# Reshaping a nanobody against an HNH domain

A tyrosine on a target loop sits at the heart of this site, with the nanobody's CDR3 gathered around its ring and backbone. The target is an HNH domain-containing protein from Nostocales, possibly just one domain of it. All complexes here are modelled, and all binding outcomes are predictions rather than measurements.

Target sequence: MLTKKICIEYYGINCYVCGFNFEKFYGEIGQGFTHIHHLISLSQINQEYEVYPVQDLRPVCPNCHAMIHRKNPPYTIEQIKNILE

Starting nanobody: QVQLVESGGGVVQPGRSLRLSCAASGSLRYINIMGWYRQAPGKQRELVASIASVFGFTNYADSVKGRFTISRDNSKNTMYLQMNSLKPEDTAVYYCYAQKMNYEPDRPLTFPDYWGQGTQVTVSS

Structure prediction before any mutation:
Amino acid sequence: MLTKKICIEYYGINCYVCGFNFEKFYGEIGQGFTHIHHLISLSQINQEYEVYPVQDLRPVCPNCHAMIHRKNPPYTIEQIKNILE
Amino acid sequence: QVQLVESGGGVVQPGRSLRLSCAASGSLRYINIMGWYRQAPGKQRELVASIASVFGFTNYADSVKGRFTISRDNSKNTMYLQMNSLKPEDTAVYYCYAQKMNYEPDRPLTFPDYWGQGTQVTVSS
């Protein structure tokens, strides 16, 4: 909850990949809505890891979030943006 | 850098139609929204219609709903505003507008605005 709020405060509510804004499209029902994507696939270290909202998280719309996870390991933000060119 | 050039303005009688065109050129990657604004003498510039790149959804000012239609031809990088049933209240300078989405890794997105020079629409008898 707090990490999502901090992420949104820093990056804004628009999808970081495609720019989609739910409130602009859906009005009030879309206010504050986004998915949160974790940049780091943290299977590399078997230790406790503190999530840093600005460093580790990005707001993304559900569509881009689903596309990011179409492969394993997931696409990076840059890879998805390049596909959308 | 985006360059926007409007055309199609003029003087028409109430009830008639005009079609505005906006030709876009330059760096057209990552356009988030395109649209039309207007400014009548002594008033603030106001949104008339917009069209988002994502899903192509449109938005209209209440004063023009049912009369104006925004559209685009992506093959020509041109946006249009079809203005039907024109009223004297529609008299204004109409501006083409584009909003880009600027991306820098690990930084917030920014959304710079670009404006055309404007085209005059005058509706009078």
């Amino acid at each position: 909850m707090l990490t999502k709020k901090i992420c949104i405060e820093y990056y804004g509510i628009n999808c970081y990949v495609c720019g989609f804004n739910f409130e602009k499209f859906y009005g009030e029902i879309g206010q504050g809505f986004t998915h949160i994507h974790h940049l780091i696939s943290l299977s590399q270290i078997n230790q406790e890891y503190e999530v840093y909202p600005v460093q580790d998280l990005r707001p993304v719309c559900p569509n881009c979030h689903a596309m990011i996870h179409r492969k394993n390991p997931p696409y990076t933000i840059e890879q998805i943006k390049n596909i959308l060119e | 850098q985006v360059q926007l050039v409007e055309s199609g303005g003029g003087v028409v009688q109430p009830g008639r139609s005009l079609r505005l065109s906006c030709a876009a050129s330059g760096s057209l990657r990552y356009i988030n929204i395109m649209g039309w604004y207007r400014q009548a003498p002594g008033k603030q510039r106001e949104l008339v219609a917009s069209i988002a790149s994502v899903f192509g959804f449109t938005n209209y000012a209440d004063s023009v709903k049912g009369r104006f239609t925004i559209s685009r031809d992506n093959s020509k990088n041109t946006m249009y505003l079809q203005m039907n049933s024109l009223k004297p209240e529609d008299t204004a300078v109409y501006y083409c507008y584009a909003q880009k989405m600027n991306y820098e890794p690990d930084r917030p997105l920014t959304f710079p605005d670009y404006w055309g020079q404007g085209t005059q629409v005058t509706v009078s008898s």

Numbering runs sequentially along each chain, not by an antibody scheme. That tyrosine is the target's Y16. Each trial mutates the nanobody and is compared with the running best, initially the starting design.

## F111S

What does F111S do to binding? It sharply weakens predicted binding. F111 in CDR3 rests against the target's N14, and with serine the model cannot place the nanobody reliably. A small hydroxyl side chain probably cannot replace the ring's broad surface.

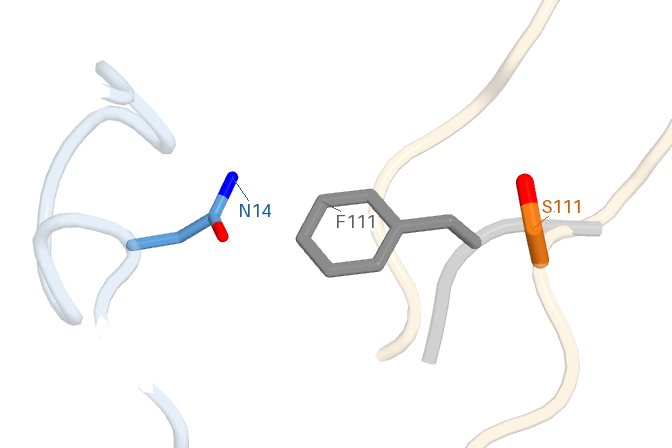
F111S overlaid on the earlier pose near N14, with the old side chain gray, the new one orange and target residues blue. The close-ups each come from a single predicted structure, whose polar contacts are dashed; the text goes by what most predictions agree on, which may be fewer bonds.

## F57P

Is F57P tolerated without loss of affinity? No, predicted affinity plunges. F57 in CDR2 packs against the target's F25, while the variant has no dependable pose. Proline shortens the side chain and constrains the backbone, and either could be costly.

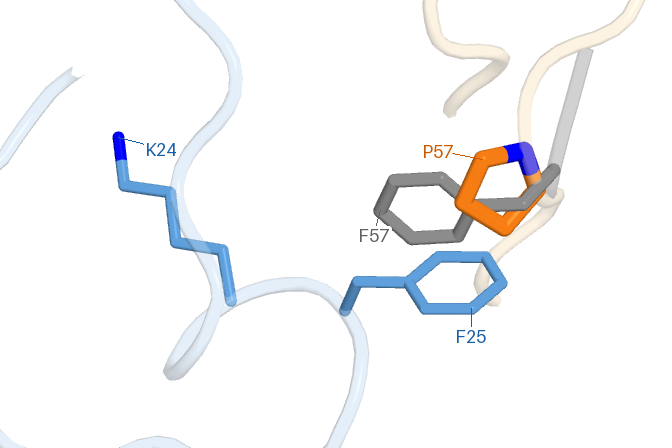
F57P overlaid on the earlier pose, beside target K24 and F25.

## Y103I

Is binding stronger or weaker with Y103I? Much weaker, by prediction. Y103 in CDR3 lies against the target's Y16, I77, E78 and K81 and hydrogen-bonds to E78. Isoleucine has neither ring nor hydroxyl, which may be why no convincing complex emerges.

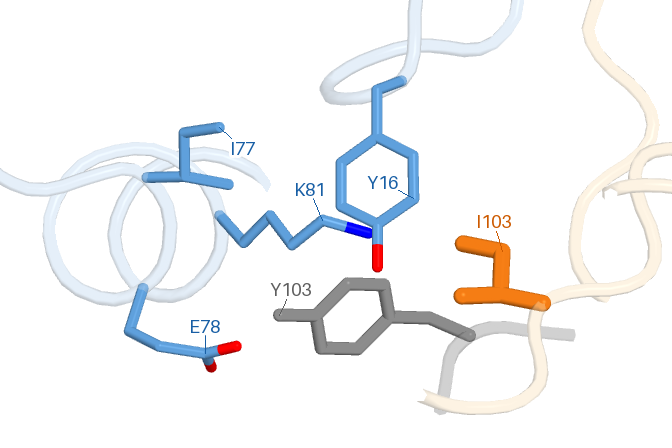
Y103I among target Y16, I77, E78 and K81.

## L109W

How does L109W affect binding? Modelled binding drops steeply. L109 in CDR3 nestles against the target's Y16, but with tryptophan the docking becomes uncertain. The indole is plausibly too bulky for a spot that suits leucine.

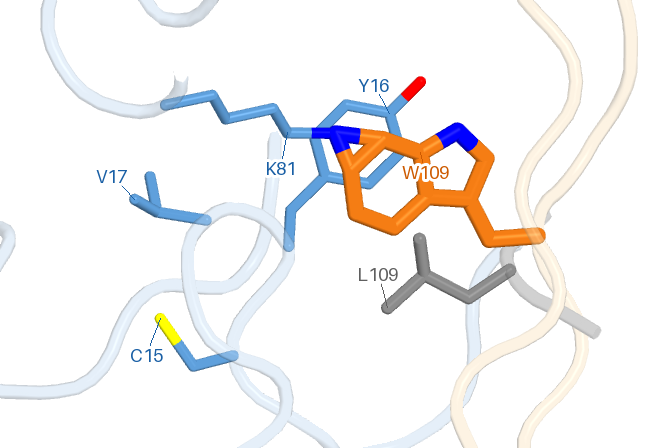
L109W near target C15, Y16, V17 and K81.

## M101A

Does affinity survive M101A? No, the computed loss is large. M101 in CDR3 touches the target's C18, and the alanine variant finds no secure position. A methyl group probably falls short of the surface that flexible, nonpolar methionine reaches.

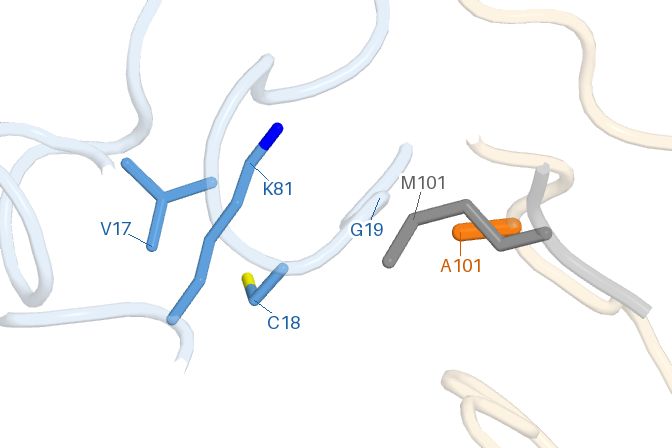
M101A near target V17, C18, G19 and K81.

## R107L

Stronger or weaker with R107L? Neither; the predictions are about equal. R107 in CDR3 hydrogen-bonds to the target's Y10 and, through the backbone, to Y16. Leucine keeps only the backbone bond, so the link to Y10 looks dispensable. The running best keeps arginine.

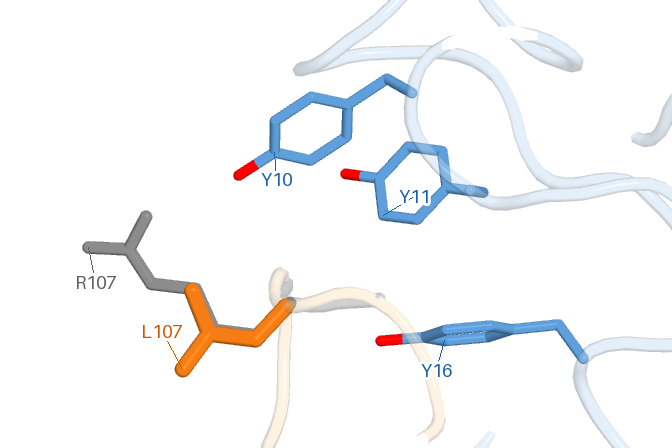
R107L beside target Y10, Y11 and Y16.

## R107G

What does R107G do to binding? It greatly weakens predicted binding and leaves the pose unresolved. Glycine could in principle keep the backbone bond to the target's Y16, as leucine does. Its extra flexibility may instead loosen the loop that presents that bond.

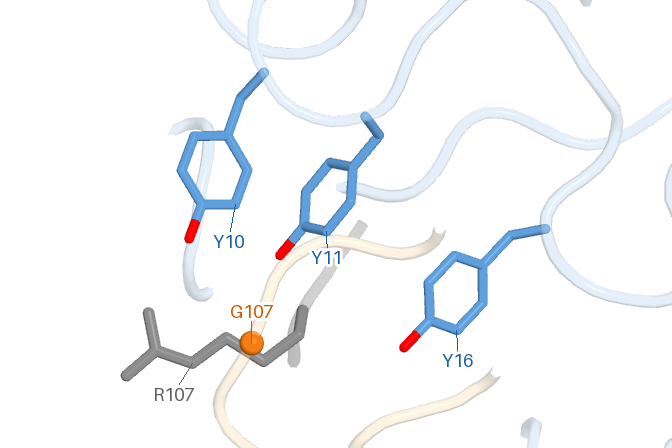
R107G beside target Y10, Y11 and Y16.

## R107P/F111K

Is R107P/F111K tolerated? No, expected affinity falls heavily, and no trustworthy pose remains. Proline removes a backbone NH where the nanobody bonds to the target's Y16, while lysine replaces the ring against N14 with a charged chain. Either could be responsible.

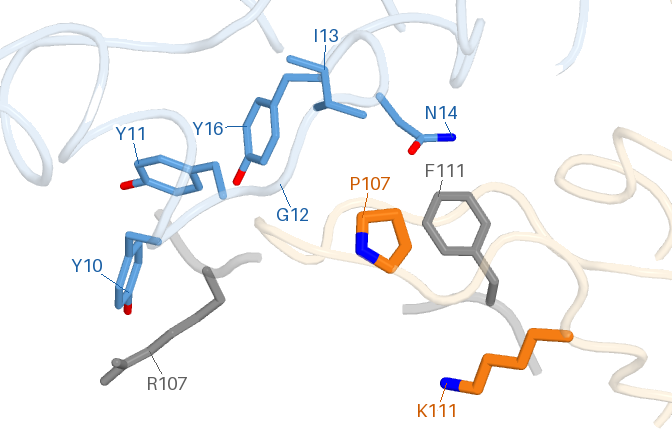
R107P/F111K overlaid on the earlier pose, near target Y10, N14 and Y16.

## R29F/F57Y

Which word fits R29F/F57Y, stronger or weaker? Weaker, by a wide predicted margin, with no settled binding arrangement. R29 in CDR1 forms a salt bridge with the target's E85, which phenylalanine cannot do. Tyrosine adds a hydroxyl to the ring facing the target's F25. This trial alone cannot separate the effects.

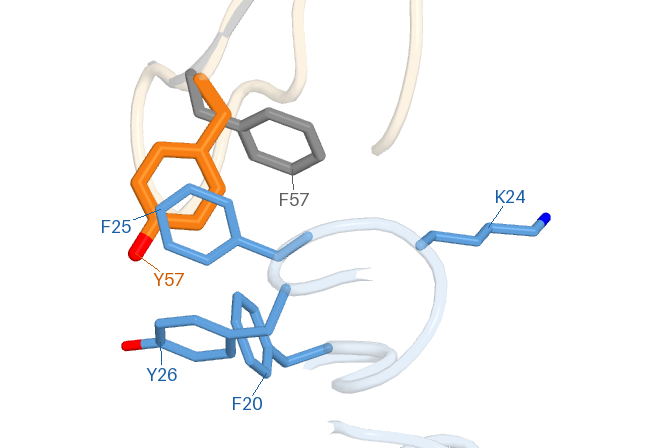
F57Y from the double mutant, overlaid on the earlier pose near target F20, K24, F25 and Y26.

## Y30D/L109R

What happens to binding with Y30D/L109R? It is predicted to weaken severely, and the nanobody's placement becomes doubtful. Y30 in CDR1 only grazes the target's K81 and E85, and aspartate could repel the latter. Arginine brings charge to leucine's nonpolar contact with the target's Y16. Both are plausible culprits.

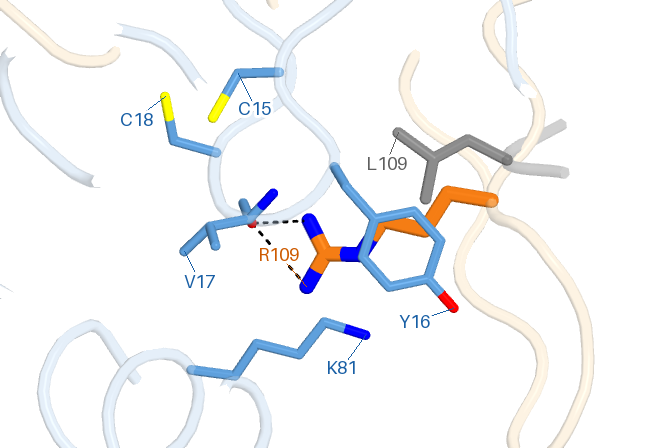
L109R from the double mutant, near target Y16, V17 and K81.

## F57Y

Is F57Y tolerated on its own? Yes, with predicted affinity essentially unchanged. Tyrosine packs against the target's F25 as phenylalanine does. That points to R29F as the likely problem in the earlier pair. With no gain, F57Y is not carried forward.

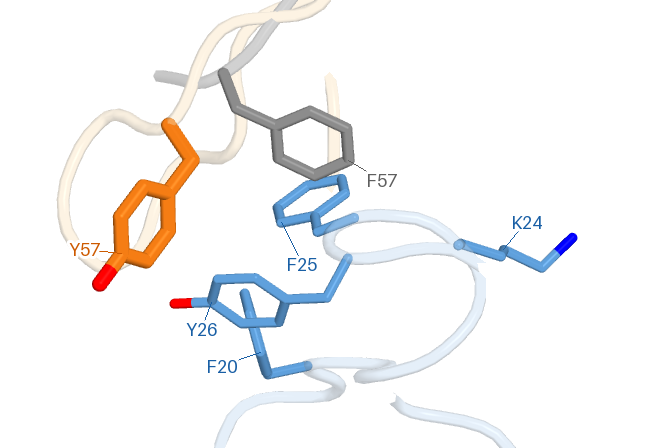
F57Y beside target F20, K24, F25 and Y26.

## R29S/E104D

Is R29S/E104D stronger or weaker? Far weaker in the model, which yields no firm pose. Serine gives up the salt bridge to the target's E85. Aspartate keeps the charge of E104 in CDR3 but might disturb its backbone bond to the target's Y16. Losing R29 again coincides with a large drop, though E104D may contribute.

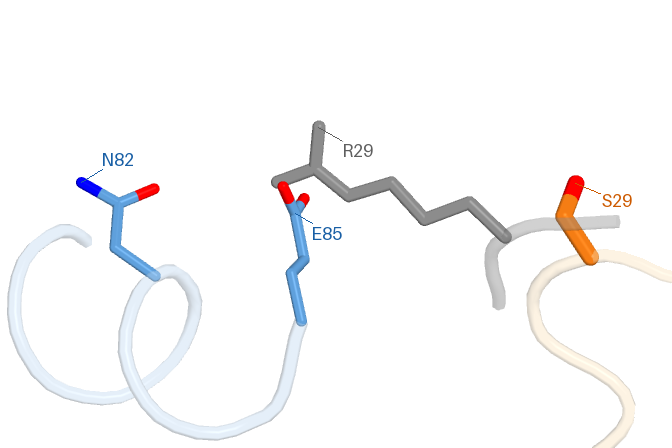
R29S from the double mutant, near target N82 and E85.

## V54L/R107W

What does V54L/R107W do to binding? It cuts predicted binding drastically, leaving the complex ill-defined. V54 in CDR2 fits against the target's C18 and F20, where a longer leucine may crowd. Tryptophan could likewise be too bulky near the target's Y10 and Y16. Neither effect is isolated.

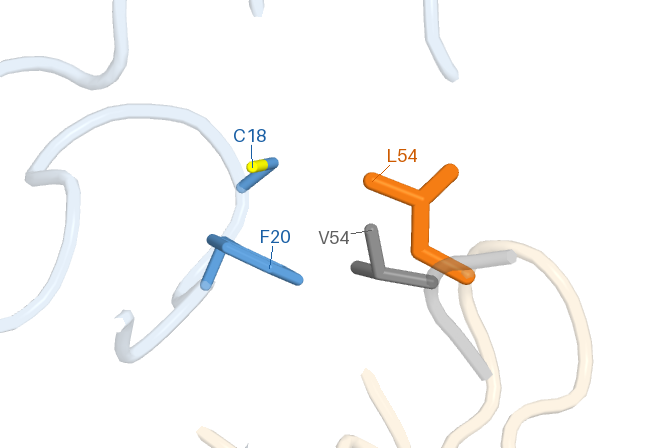
V54L from the double mutant, overlaid on the earlier pose near target C18 and F20.

## R107K

Is R107K tolerated without loss of affinity? Yes, and predicted affinity even improves. Like leucine, lysine keeps the backbone bond to the target's Y16 and drops the bond to Y10. No new contact explains the gain. R107K becomes the running best.

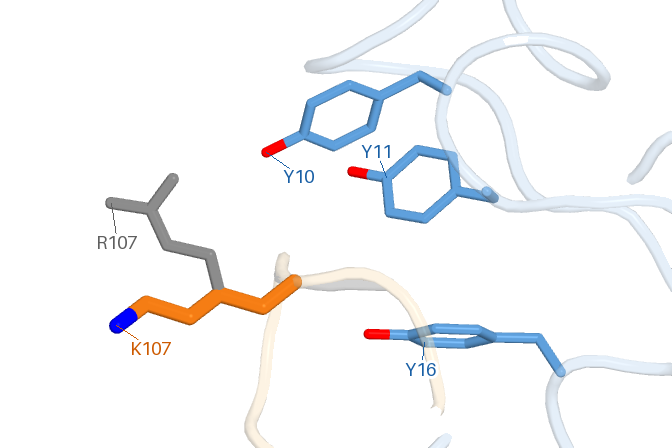
R107K beside target Y10, Y11 and Y16.

## Y103F/E104V

Stronger or weaker with Y103F/E104V? Considerably weaker, as computed, with no credible pose. Phenylalanine retains a ring for the target's Y16, I77 and K81 but lacks the hydroxyl for E78. Branched valine may strain position 104's backbone bond to the target's Y16. The loss could come from either.

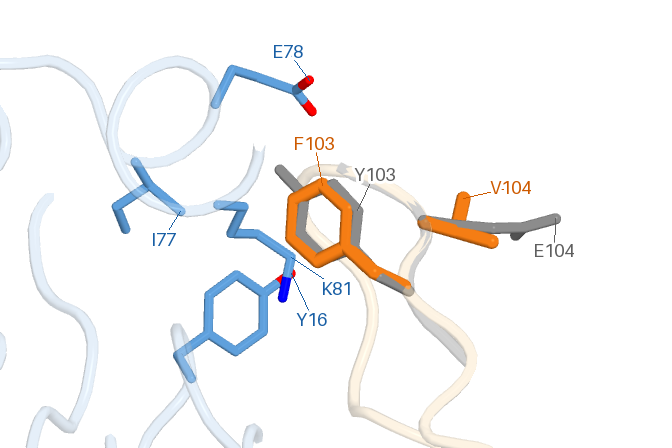
Y103F/E104V near target Y16, I77, E78 and K81.

## Q99E

What does Q99E do to binding? It strengthens predicted binding substantially. Q99 in CDR3 just brushes the target's K24, whereas glutamate, similar in size but negative, forms a salt bridge with it.

Contacts also appear elsewhere: the nanobody's N32 hydrogen-bonds to the backbone of the target's G19, while A52 and N59 pack against the target's F20 and F25, respectively. The charge pair may seat this side of the nanobody more closely. Q99E joins R107K in the running best.

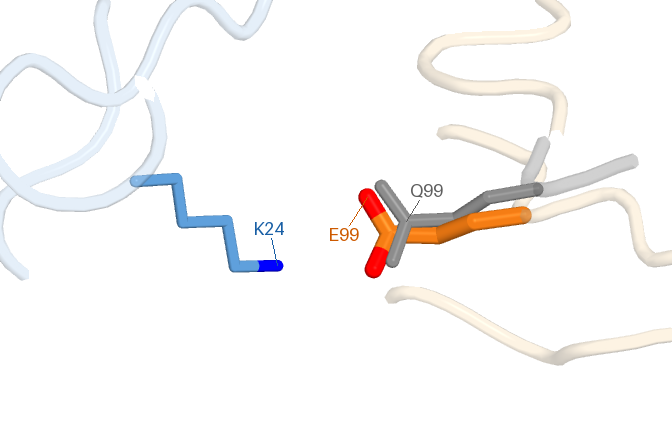
Q99E beside target K24.

## S50R/F57L

Is S50R/F57L tolerated? Yes, and modelled affinity rises. S50 in CDR2 hardly reaches the target's F25, while the longer arginine lies along K24 and F25 and hydrogen-bonds to K24's backbone. Leucine preserves the packing that F57 by now makes with the target's F20, F25 and Y26, though the nanobody's F55 loses touch with the target's C61.

Arginine's reach is a tempting explanation, but neither mutation is tested alone. Both enter the running best.

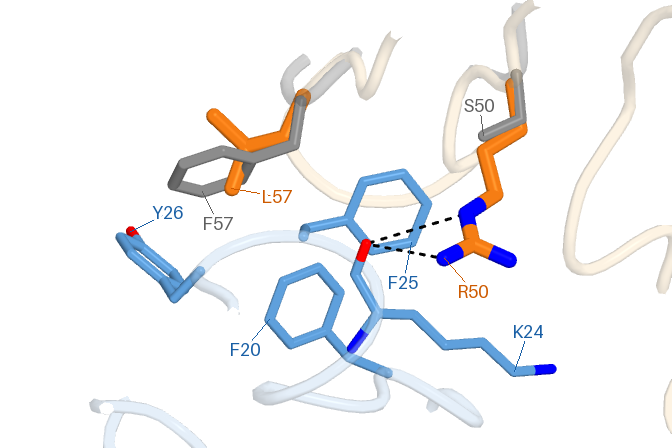
S50R/F57L beside target F20, K24, F25 and Y26.

## L28I/S53K

Is L28I/S53K stronger or weaker? Neither; predicted binding stays about level. Position 28 in CDR1 and position 53 in CDR2 make no lasting contact with the target before or after, which probably explains the indifference. The pair is not kept.

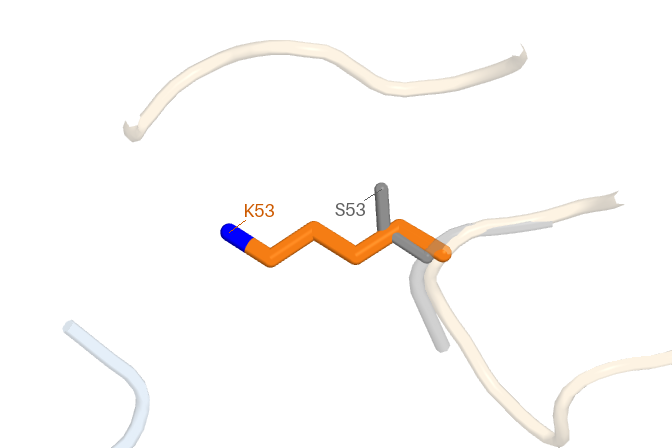
S53K from the double mutant, with no target residue close enough to draw.

## What this target wants

The best design carries S50R/F57L/Q99E/R107K. It is predicted to bind far better than the start, with a confidently modelled interface.

Final nanobody: QVQLVESGGGVVQPGRSLRLSCAASGSLRYINIMGWYRQAPGKQRELVARIASVFGLTNYADSVKGRFTISRDNSKNTMYLQMNSLKPEDTAVYYCYAEKMNYEPDKPLTFPDYWGQGTQVTVSS

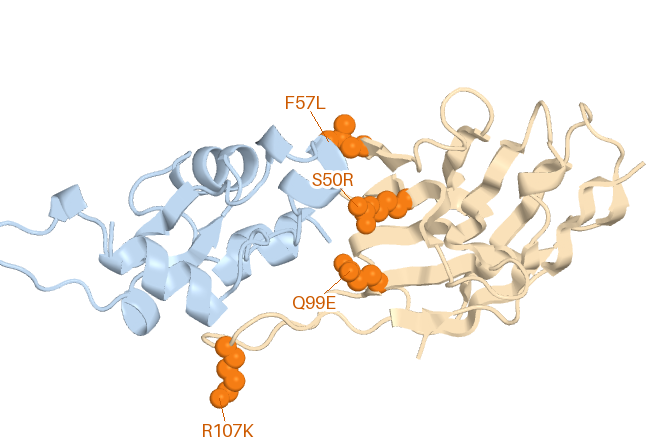
The final complex, with the target pale blue, the nanobody pale orange and mutated side chains as orange spheres.

The predictions favor a CDR3 that embraces the target's Y16, using backbone hydrogen bonds from positions 104, 106 and 107 and packing from Y103 and L109. Around that core, they favor methionine at 101 against the target's C18, a ring at 111 against N14, and tyrosine at 103 to reach E78. At 107, lysine fares best, with arginine and leucine acceptable.

The target's aromatic patch of F20, F25 and Y26 suits nonpolar CDR2 side chains. Position 57 accepts phenylalanine, tyrosine or, alongside R50, leucine. Complementary charges complete the interface: the nanobody's E99 pairs with the target's K24, R29 with E85, and D106 with R58. E99 brings the largest predicted gain from a single mutation, while D106 goes untested.

The predictions argue against shrinking M101 or F111, removing the ring at 103, enlarging L109 to tryptophan, and placing proline at 57 or glycine at 107. Replacing R29 also looks risky, although that evidence comes from paired mutations.